Substitutions in a minibinder against a DsrE family protein

The binder covers a surface of helices and strands on a DsrE family protein from Campylobacterales, where lysines and glutamates lie among hydrophobic side chains. It is an 80-residue minibinder that meets this surface with its first two helices and the loop between them. All structures and binding outcomes here are computed predictions, not measurements.

Target sequence: MSKSNLLIVWSNGDEEVANKFPLLYSSVILERQYWEKAHLILWGPSIKLAKKDKEIQKKLIEIQKTGVKMSACIVCVEDYKAIKELEKLNIKIKHTGELLTKALKSEKWAVMTI

Starting binder sequence: GGLSKEEQKRIIYYMLRELDRFEMEASEEQQEVIDEFQSRINEKYRELEEGEISNEELERQLRELLEELPEILEWLRASQ

Modelled complex:
Amino acid sequence: MSKSNLLIVWSNGDEEVANKFPLLYSSVILERQYWEKAHLILWGPSIKLAKKDKEIQKKLIEIQKTGVKMSACIVCVEDYKAIKELEKLNIKIKHTGELLTKALKSEKWAVMTI
Amino acid sequence: GGLSKEEQKRIIYYMLRELDRFEMEASEEQQEVIDEFQSRINEKYRELEEGEISNEELERQLRELLEELPEILEWLRASQ
Repeated sequence: MSKSNLLIVWSNGDEEVANKFPLLYSSVILERQYWEKAHLILWGPSIKLAKKDKEIQKKLIEIQKTGVKMSACIVCVEDYKAIKELEKLNIKIKHTGELLTKALKSEKWAVMTI
Repeated sequence: GGLSKEEQKRIIYYMLRELDRFEMEASEEQQEVIDEFQSRINEKYRELEEGEISNEELERQLRELLEELPEILEWLRASQ
């Protein structure tokens, strides 16, 4: 029983964790055909990195170019005052709880959190 | 007169939640429509939070988006 799509919930705000795991993995998984579709959700402290870290911002743009969809928790974006920064990065601001819940109940979506 | 900033934010939240329910099951065609409409809503959200628009003008534009939303949702349901 294999799931064809991956939802990655990236919450961890540590720069080294981001660069060594969720961003690295996200950058290759569609190009290597590990998954048919992939979606990266920024939820929590990861939004602070996306707001302020220029190198991570470049990686987020490059990840999107491979076809990975990207969104951020609207409550967290508001709390971190990151609306303008995330819009510049083409990251959609959403009720990510709707996305996560659907993915967790889906036969098509695997869910990974970090 | 009309809607407060908090009532306008609740309208924005409502519209986003309705679209977000379709996100994970959307086809490529549906995803394009969802993305376009979400971008318009996200722009109004930014303008509200940054104070870039008057209350009266924002209320008018949100009513326009609310008038469009039901047909989009109906199309999304019918094409699923």

Each mutant is made from, and compared with, the working design, meaning the best binder so far.

1. Is predicted binding stronger or weaker with E50->A? Weaker. In helix 2, the binder's E50 lies against the target's K84 and forms a salt bridge with it. Alanine is uncharged and hardly reaches that lysine, so the lost charge pair probably explains the drop.

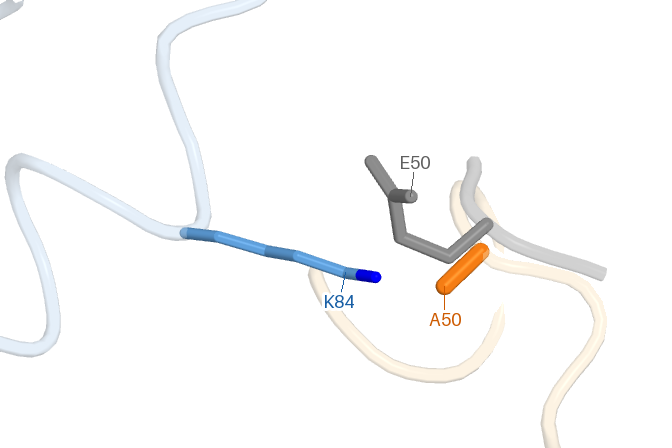
E50->A beside target K84, with the old side chain gray, the new one orange and target residues blue. The close-ups each come from a single predicted structure, whose polar contacts are dashed; the text counts only contacts that most of the models share.

2. Does Q38->R carry a predicted binding penalty? Yes, a large one. The binder's Q38, in helix 2, rests against the target's K94 and hydrogen bonds to it. With arginine, the binder has no reliable placement on the target. A long, positive side chain is plausibly a poor neighbor for that lysine.

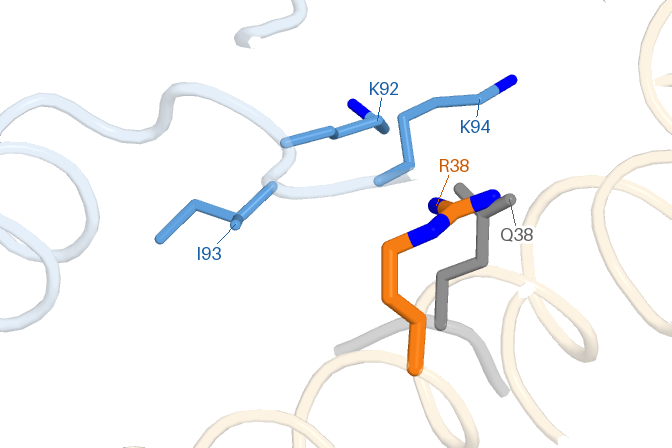
Q38->R with target K92, I93 and K94.

3. Would ordering E23->G be expected to give a better binder? No, a worse one. In helix 1, E23 forms a salt bridge with target K94 and touches target H39 and L99, whereas glycine only grazes L99. Binder D20 picks up a bridge to K94, but binder D35 loses its bridge to target K69. Glycine may also loosen the helix.

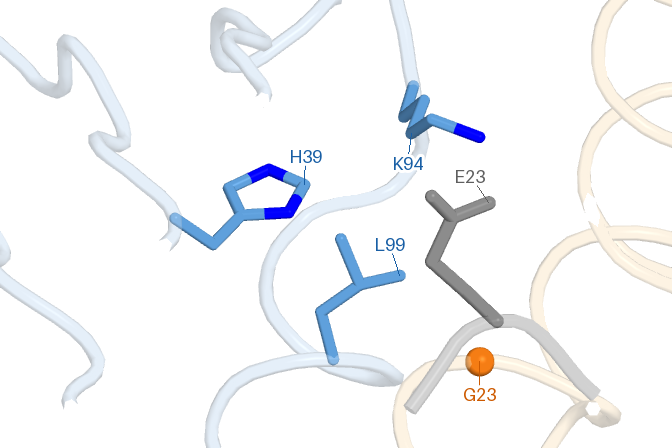
E23->G with target H39, K94 and L99.

4. Is it true that L16->K/R17->M/R46->E is predicted to outperform the working design? No, it falls far short. In helix 1, L16 brushes the target and R17 lies against target H95 and E98; in helix 2, R46 forms a salt bridge with target E87. The mutant cannot be placed with confidence. Repulsion between the new glutamate and E87 is one possible cause, but no substitution can be singled out.

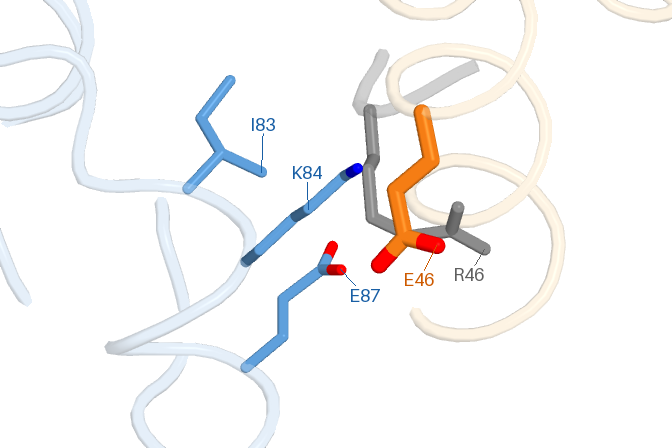
R46->E with target I83, K84 and E87.

5. If the binder carried M24->L/N42->L/E50->N, would modelled binding get stronger? No, it would weaken sharply. Loop residue M24 nestles against target L99, K102 and W109. In helix 2, N42 hydrogen bonds to the backbone of target I93, and E50 pairs with target K84. No trustworthy complex emerges to show what goes missing, though a leucine side chain cannot make that hydrogen bond, nor asparagine that salt bridge.

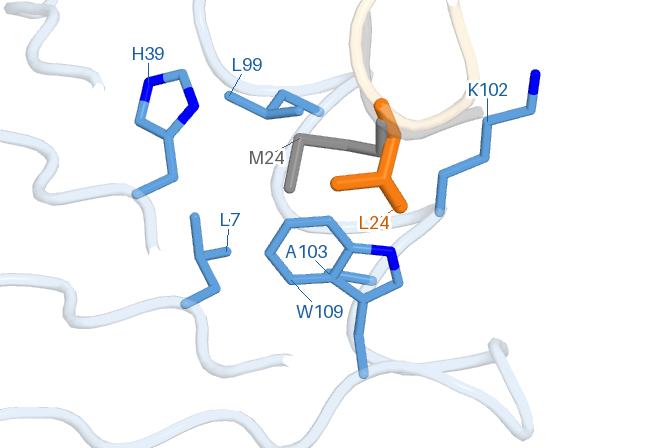
M24->L with target L7, H39, L99, K102, A103 and W109.

6. Which word fits the computed binding of D20->T, stronger or weaker? Stronger, and this becomes the working design. In helix 1, D20 touches target K94, E98 and L99 and hydrogen bonds to the backbone of target H95. Threonine keeps only the packing with E98 and L99, while binder Q31 gains contact with target K69, and binder D35 and S39 with target K92. Some other contacts lapse. Removing a negative charge beside E98 may be what helps.

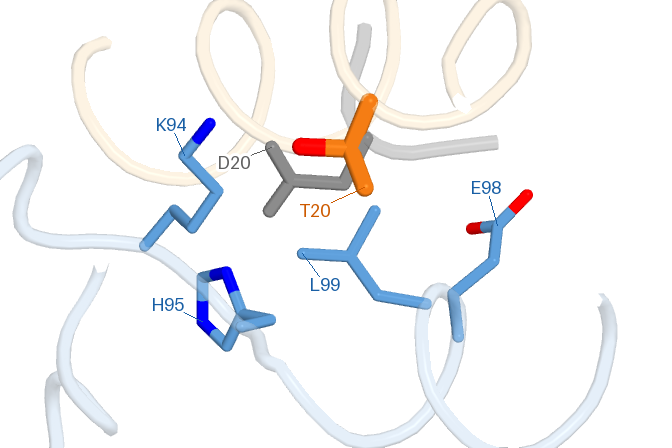
D20->T with target K94, H95, E98 and L99.

7. Is any binding penalty predicted for L16->D? Yes, a heavy one. The helix 1 leucine only skims target I74, I93 and H95, while aspartate lies against target K94 and hydrogen bonds to the H95 backbone. Those gains do not explain the result. Stripping water from the charge may be costly here, and binder M24 and Y45 lose contact with target H39 and I93, respectively.

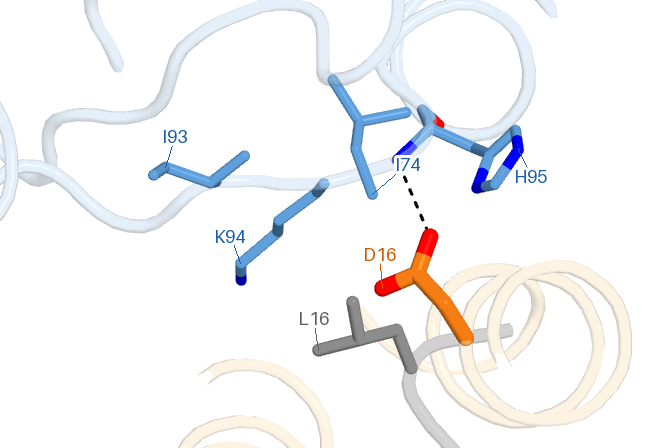
L16->D with target I74, I93, K94 and H95.

8. Would R21->K make a better binder in the predictions? No, a roughly equivalent one, so arginine stays. In the working design, this helix 1 residue hydrogen bonds to target K102 through its own backbone. Lysine preserves both that bond and the positive charge, which probably accounts for the tie.

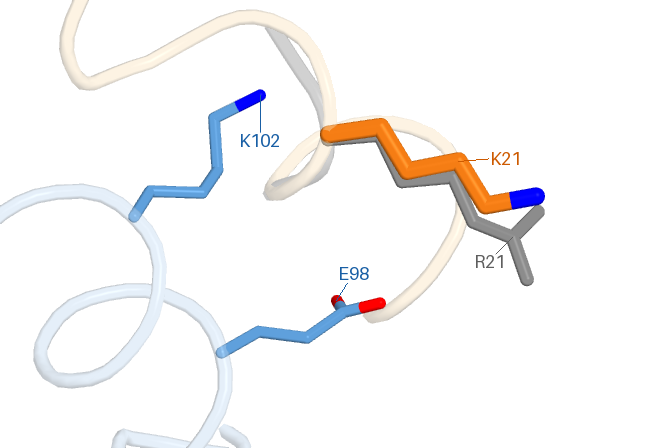
R21->K with target E98 and K102.

9. Is it true that G51->E beats the working design in modelled binding? No, the two are about level. Position 51 lies in the loop after helix 2, where neither glycine nor glutamate keeps steady contact with the target. A little packing is lost elsewhere, at no evident cost.

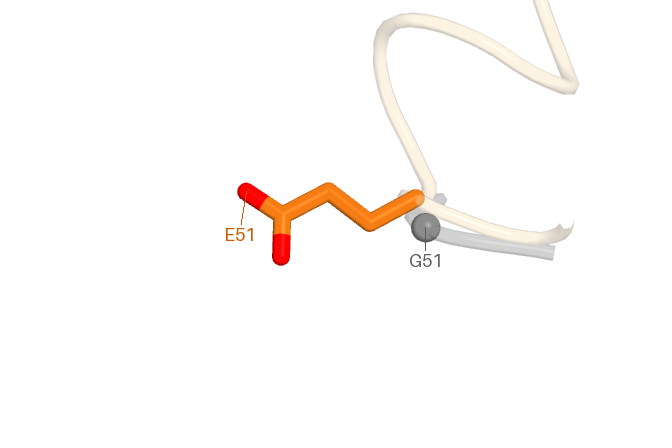
G51->E, with no target residue near enough to draw.

10. With E28->Q, would predicted binding get stronger? No, it would stay about the same. Early in helix 2, E28 only brushes target K37, and glutamine makes no lasting contact. The negative charge here seems to contribute little.

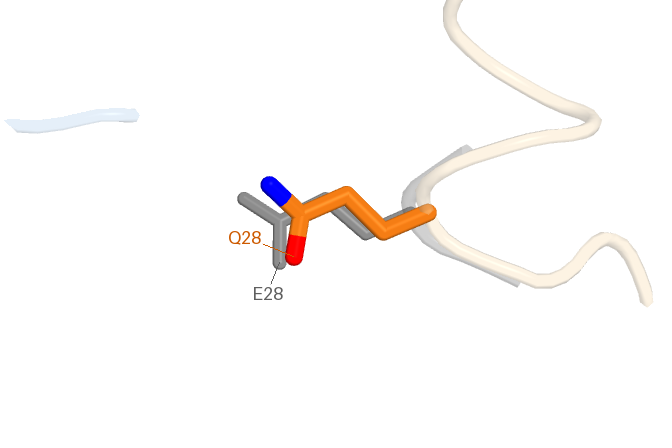
E28->Q, with no target residue near enough to draw.

11. Is computed binding stronger or weaker after R17->Q? Neither; it is about equal. Arginine and glutamine both reach from helix 1 to rest against target H95, suggesting that this contact does not depend on a positive charge.

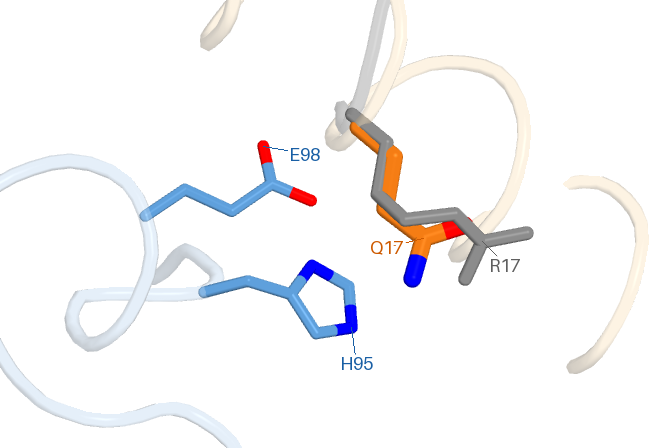
R17->Q with target H95 and E98.

12. Does E28->K/Q38->K/R46->D cost any predicted binding? Yes, a great deal. These helix 2 substitutions leave the binder without a dependable placement. Lysine replaces the glutamine that hydrogen bonds to target K94, aspartate replaces the arginine paired with target E87, and another lysine appears near target K37. Each could bring like charges together, but their separate effects are unknown.

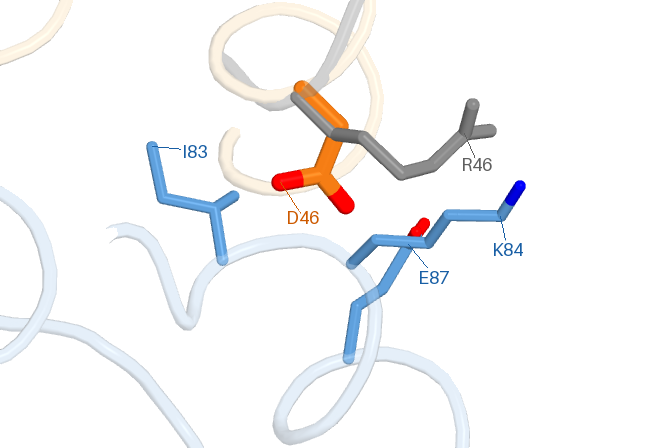
R46->D with target I83, K84 and E87, the mutant overlaid on the working design's pose.

13. Would ordering L16->F be expected to yield a better binder? No, a much worse one. Phenylalanine presses against target I93 and K94, where leucine makes only glancing contact with the surface. Meanwhile binder R17, D35 and Q38 lose their packing with target H95, K92 and K94, respectively. The bulky ring may gain its contacts at its neighbors' expense.

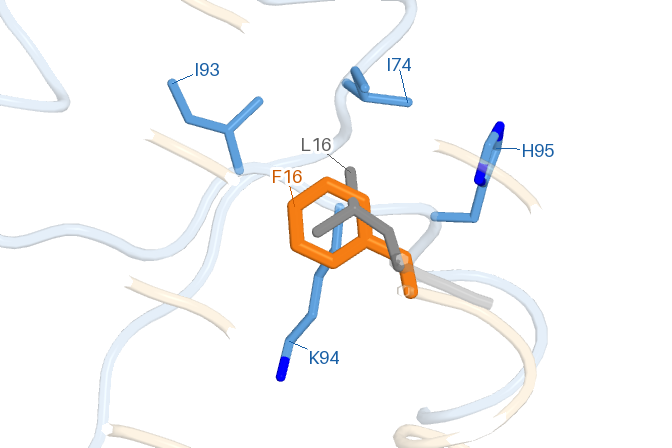
L16->F with target I74, I93, K94 and H95.

14. Is it true that L16->I/E23->A/R46->K would outdo the working design in predicted binding? No, it would trail far behind. Alanine cannot keep E23's salt bridge to target K94, and lysine, though positive, may not reproduce R46's fit against target I83, K84 and E87. Isoleucine reshapes the lightly engaged position 16. The mutant's placement is too uncertain to show which change matters.

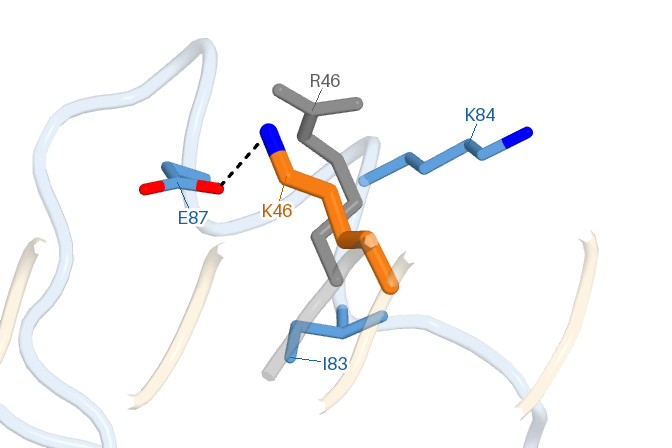
R46->K with target I83, K84 and E87.

15. If the binder carried L16->I/E32->L/E43->D, would computed binding strengthen? No, it would weaken greatly. Isoleucine settles against target K94 and H95, while position 32 in helix 2 has no steady contact before or after. Further along that helix, E43 scarcely meets target E87, but aspartate puts its negative charge close to it. That repulsion may contribute, as may lost contacts with target K37 and K69.

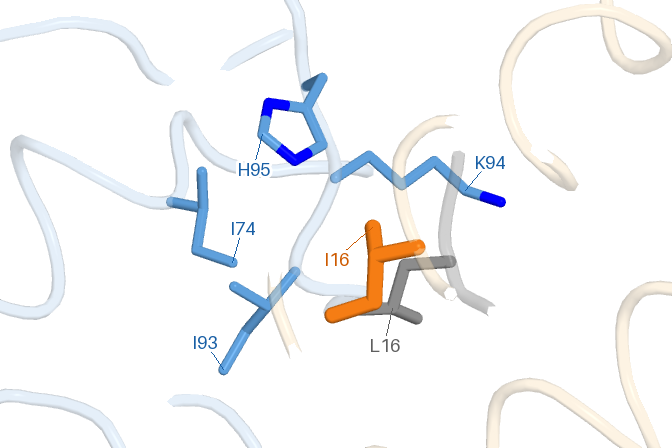
L16->I with target I74, I93, K94 and H95.

16. Is G2->V/L16->D/Q38->T predicted to bind more strongly or more weakly? More strongly, and all three substitutions join the working design. In place of leucine's light touch, D16 forms a salt bridge with target K94 and hydrogen bonds to the side chain and backbone of target H95. T38 keeps glutamine's hydrogen bond to K94 and adds packing against target K92, and binder T20 now also hydrogen bonds to K94. Loop position 2 has no steady contact either way. Since L16->D alone is predicted to bind far worse, its setting matters. The shorter threonine may let the polar groups gather around K94, although a role for valine is not excluded.

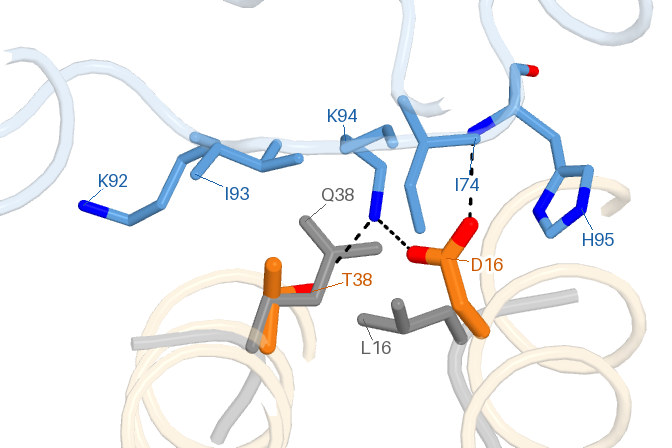
L16->D/Q38->T with target I74, K92, I93, K94 and H95.

17. Is there a modelled binding penalty for Q31->D? Yes, there is. In helix 2, Q31 hardly reaches target K69, whereas aspartate forms a salt bridge with it, so the contacts do not explain the loss. Aspartate's low preference for helices is one possibility.

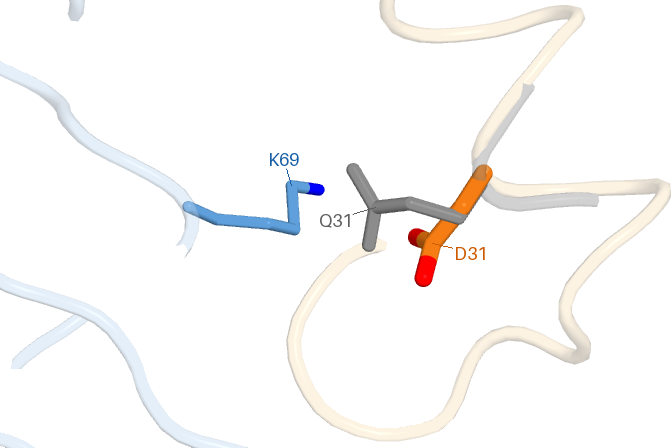
Q31->D with target K69.

18. Would R21->K be expected to give a better binder in the present working design? No, an equivalent one, and arginine stays. Here R21 has a salt bridge to target E98 as well as its backbone hydrogen bond to target K102. Lysine retains only packing against E98, so those polar contacts appear to add little overall.

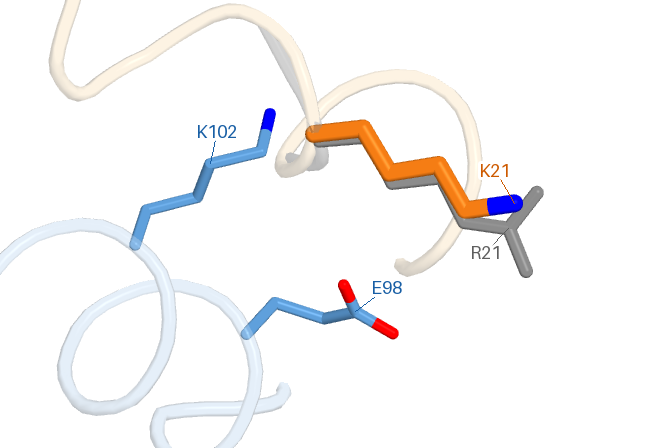
R21->K with target E98 and K102.

19. Is it true that M24->K/E25->K/E43->L is predicted to outperform the working design? No, it does far worse. In the binder's loop, M24 lies against target L99, K102 and W109, and E25 grazes K102; in helix 2, the backbone of E43 hydrogen bonds to target E87. The mutant finds no convincing position on the target. New lysines beside K102, one replacing a hydrophobic contact, are a plausible but unisolated cause.

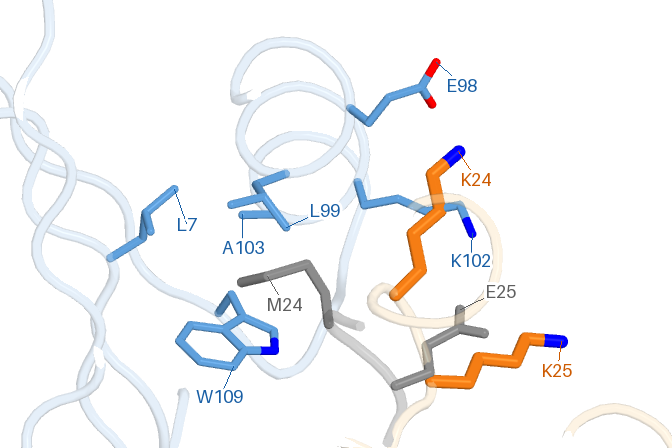
M24->K/E25->K with target L7, E98, L99, K102, A103 and W109, the mutant overlaid on the working design's pose.

The best design overall is mutant 16, which differs from the start by G2->V/L16->D/D20->T/Q38->T. Its predicted binding is far better than the starting binder's, and its interface is modelled with confidence.

Final binder sequence: GVLSKEEQKRIIYYMDRELTRFEMEASEEQQEVIDEFTSRINEKYRELEEGEISNEELERQLRELLEELPEILEWLRASQ

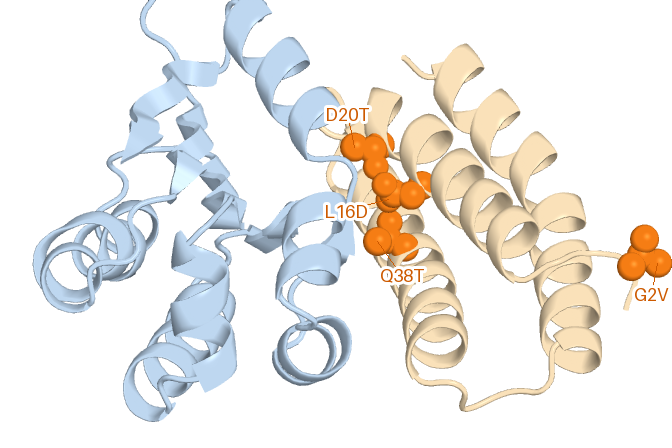
The final complex, with the target pale blue, the binder pale orange and side chains that differ from the start as orange spheres.

What does this target want from a binder? The predictions favor a polar network around target K94 and H95, supplied by aspartate at binder position 16, threonines at 20 and 38, and glutamate at 23. The aspartate helps only in the mutant that also carries T38 and V2, so these are best kept together. In helix 2, the predictions favor glutamate over alanine at 50, near target K84.

The modelled interface also rests on hydrophobic M24 against target L99 and W109, the N42 amide at the backbone of target I93, and positive R46 beside target E87, although these positions change only in combined mutants. Binder Y13 and Y45 cover target I74 and hydrogen bond to target E78, while binder K9 and D35 pair with target E78 and K69, respectively; none of these is tested. Binder positions 17, 21, 28 and 51 tolerate the single substitutions tried.

The predictions disfavor a positive charge at binder position 38, phenylalanine at 16, glycine at 23 and aspartate at 31, along with every combination that replaces M24 or R46. An added salt bridge or hydrogen bond does not by itself ensure better predicted binding, so each is best judged together with its neighbors.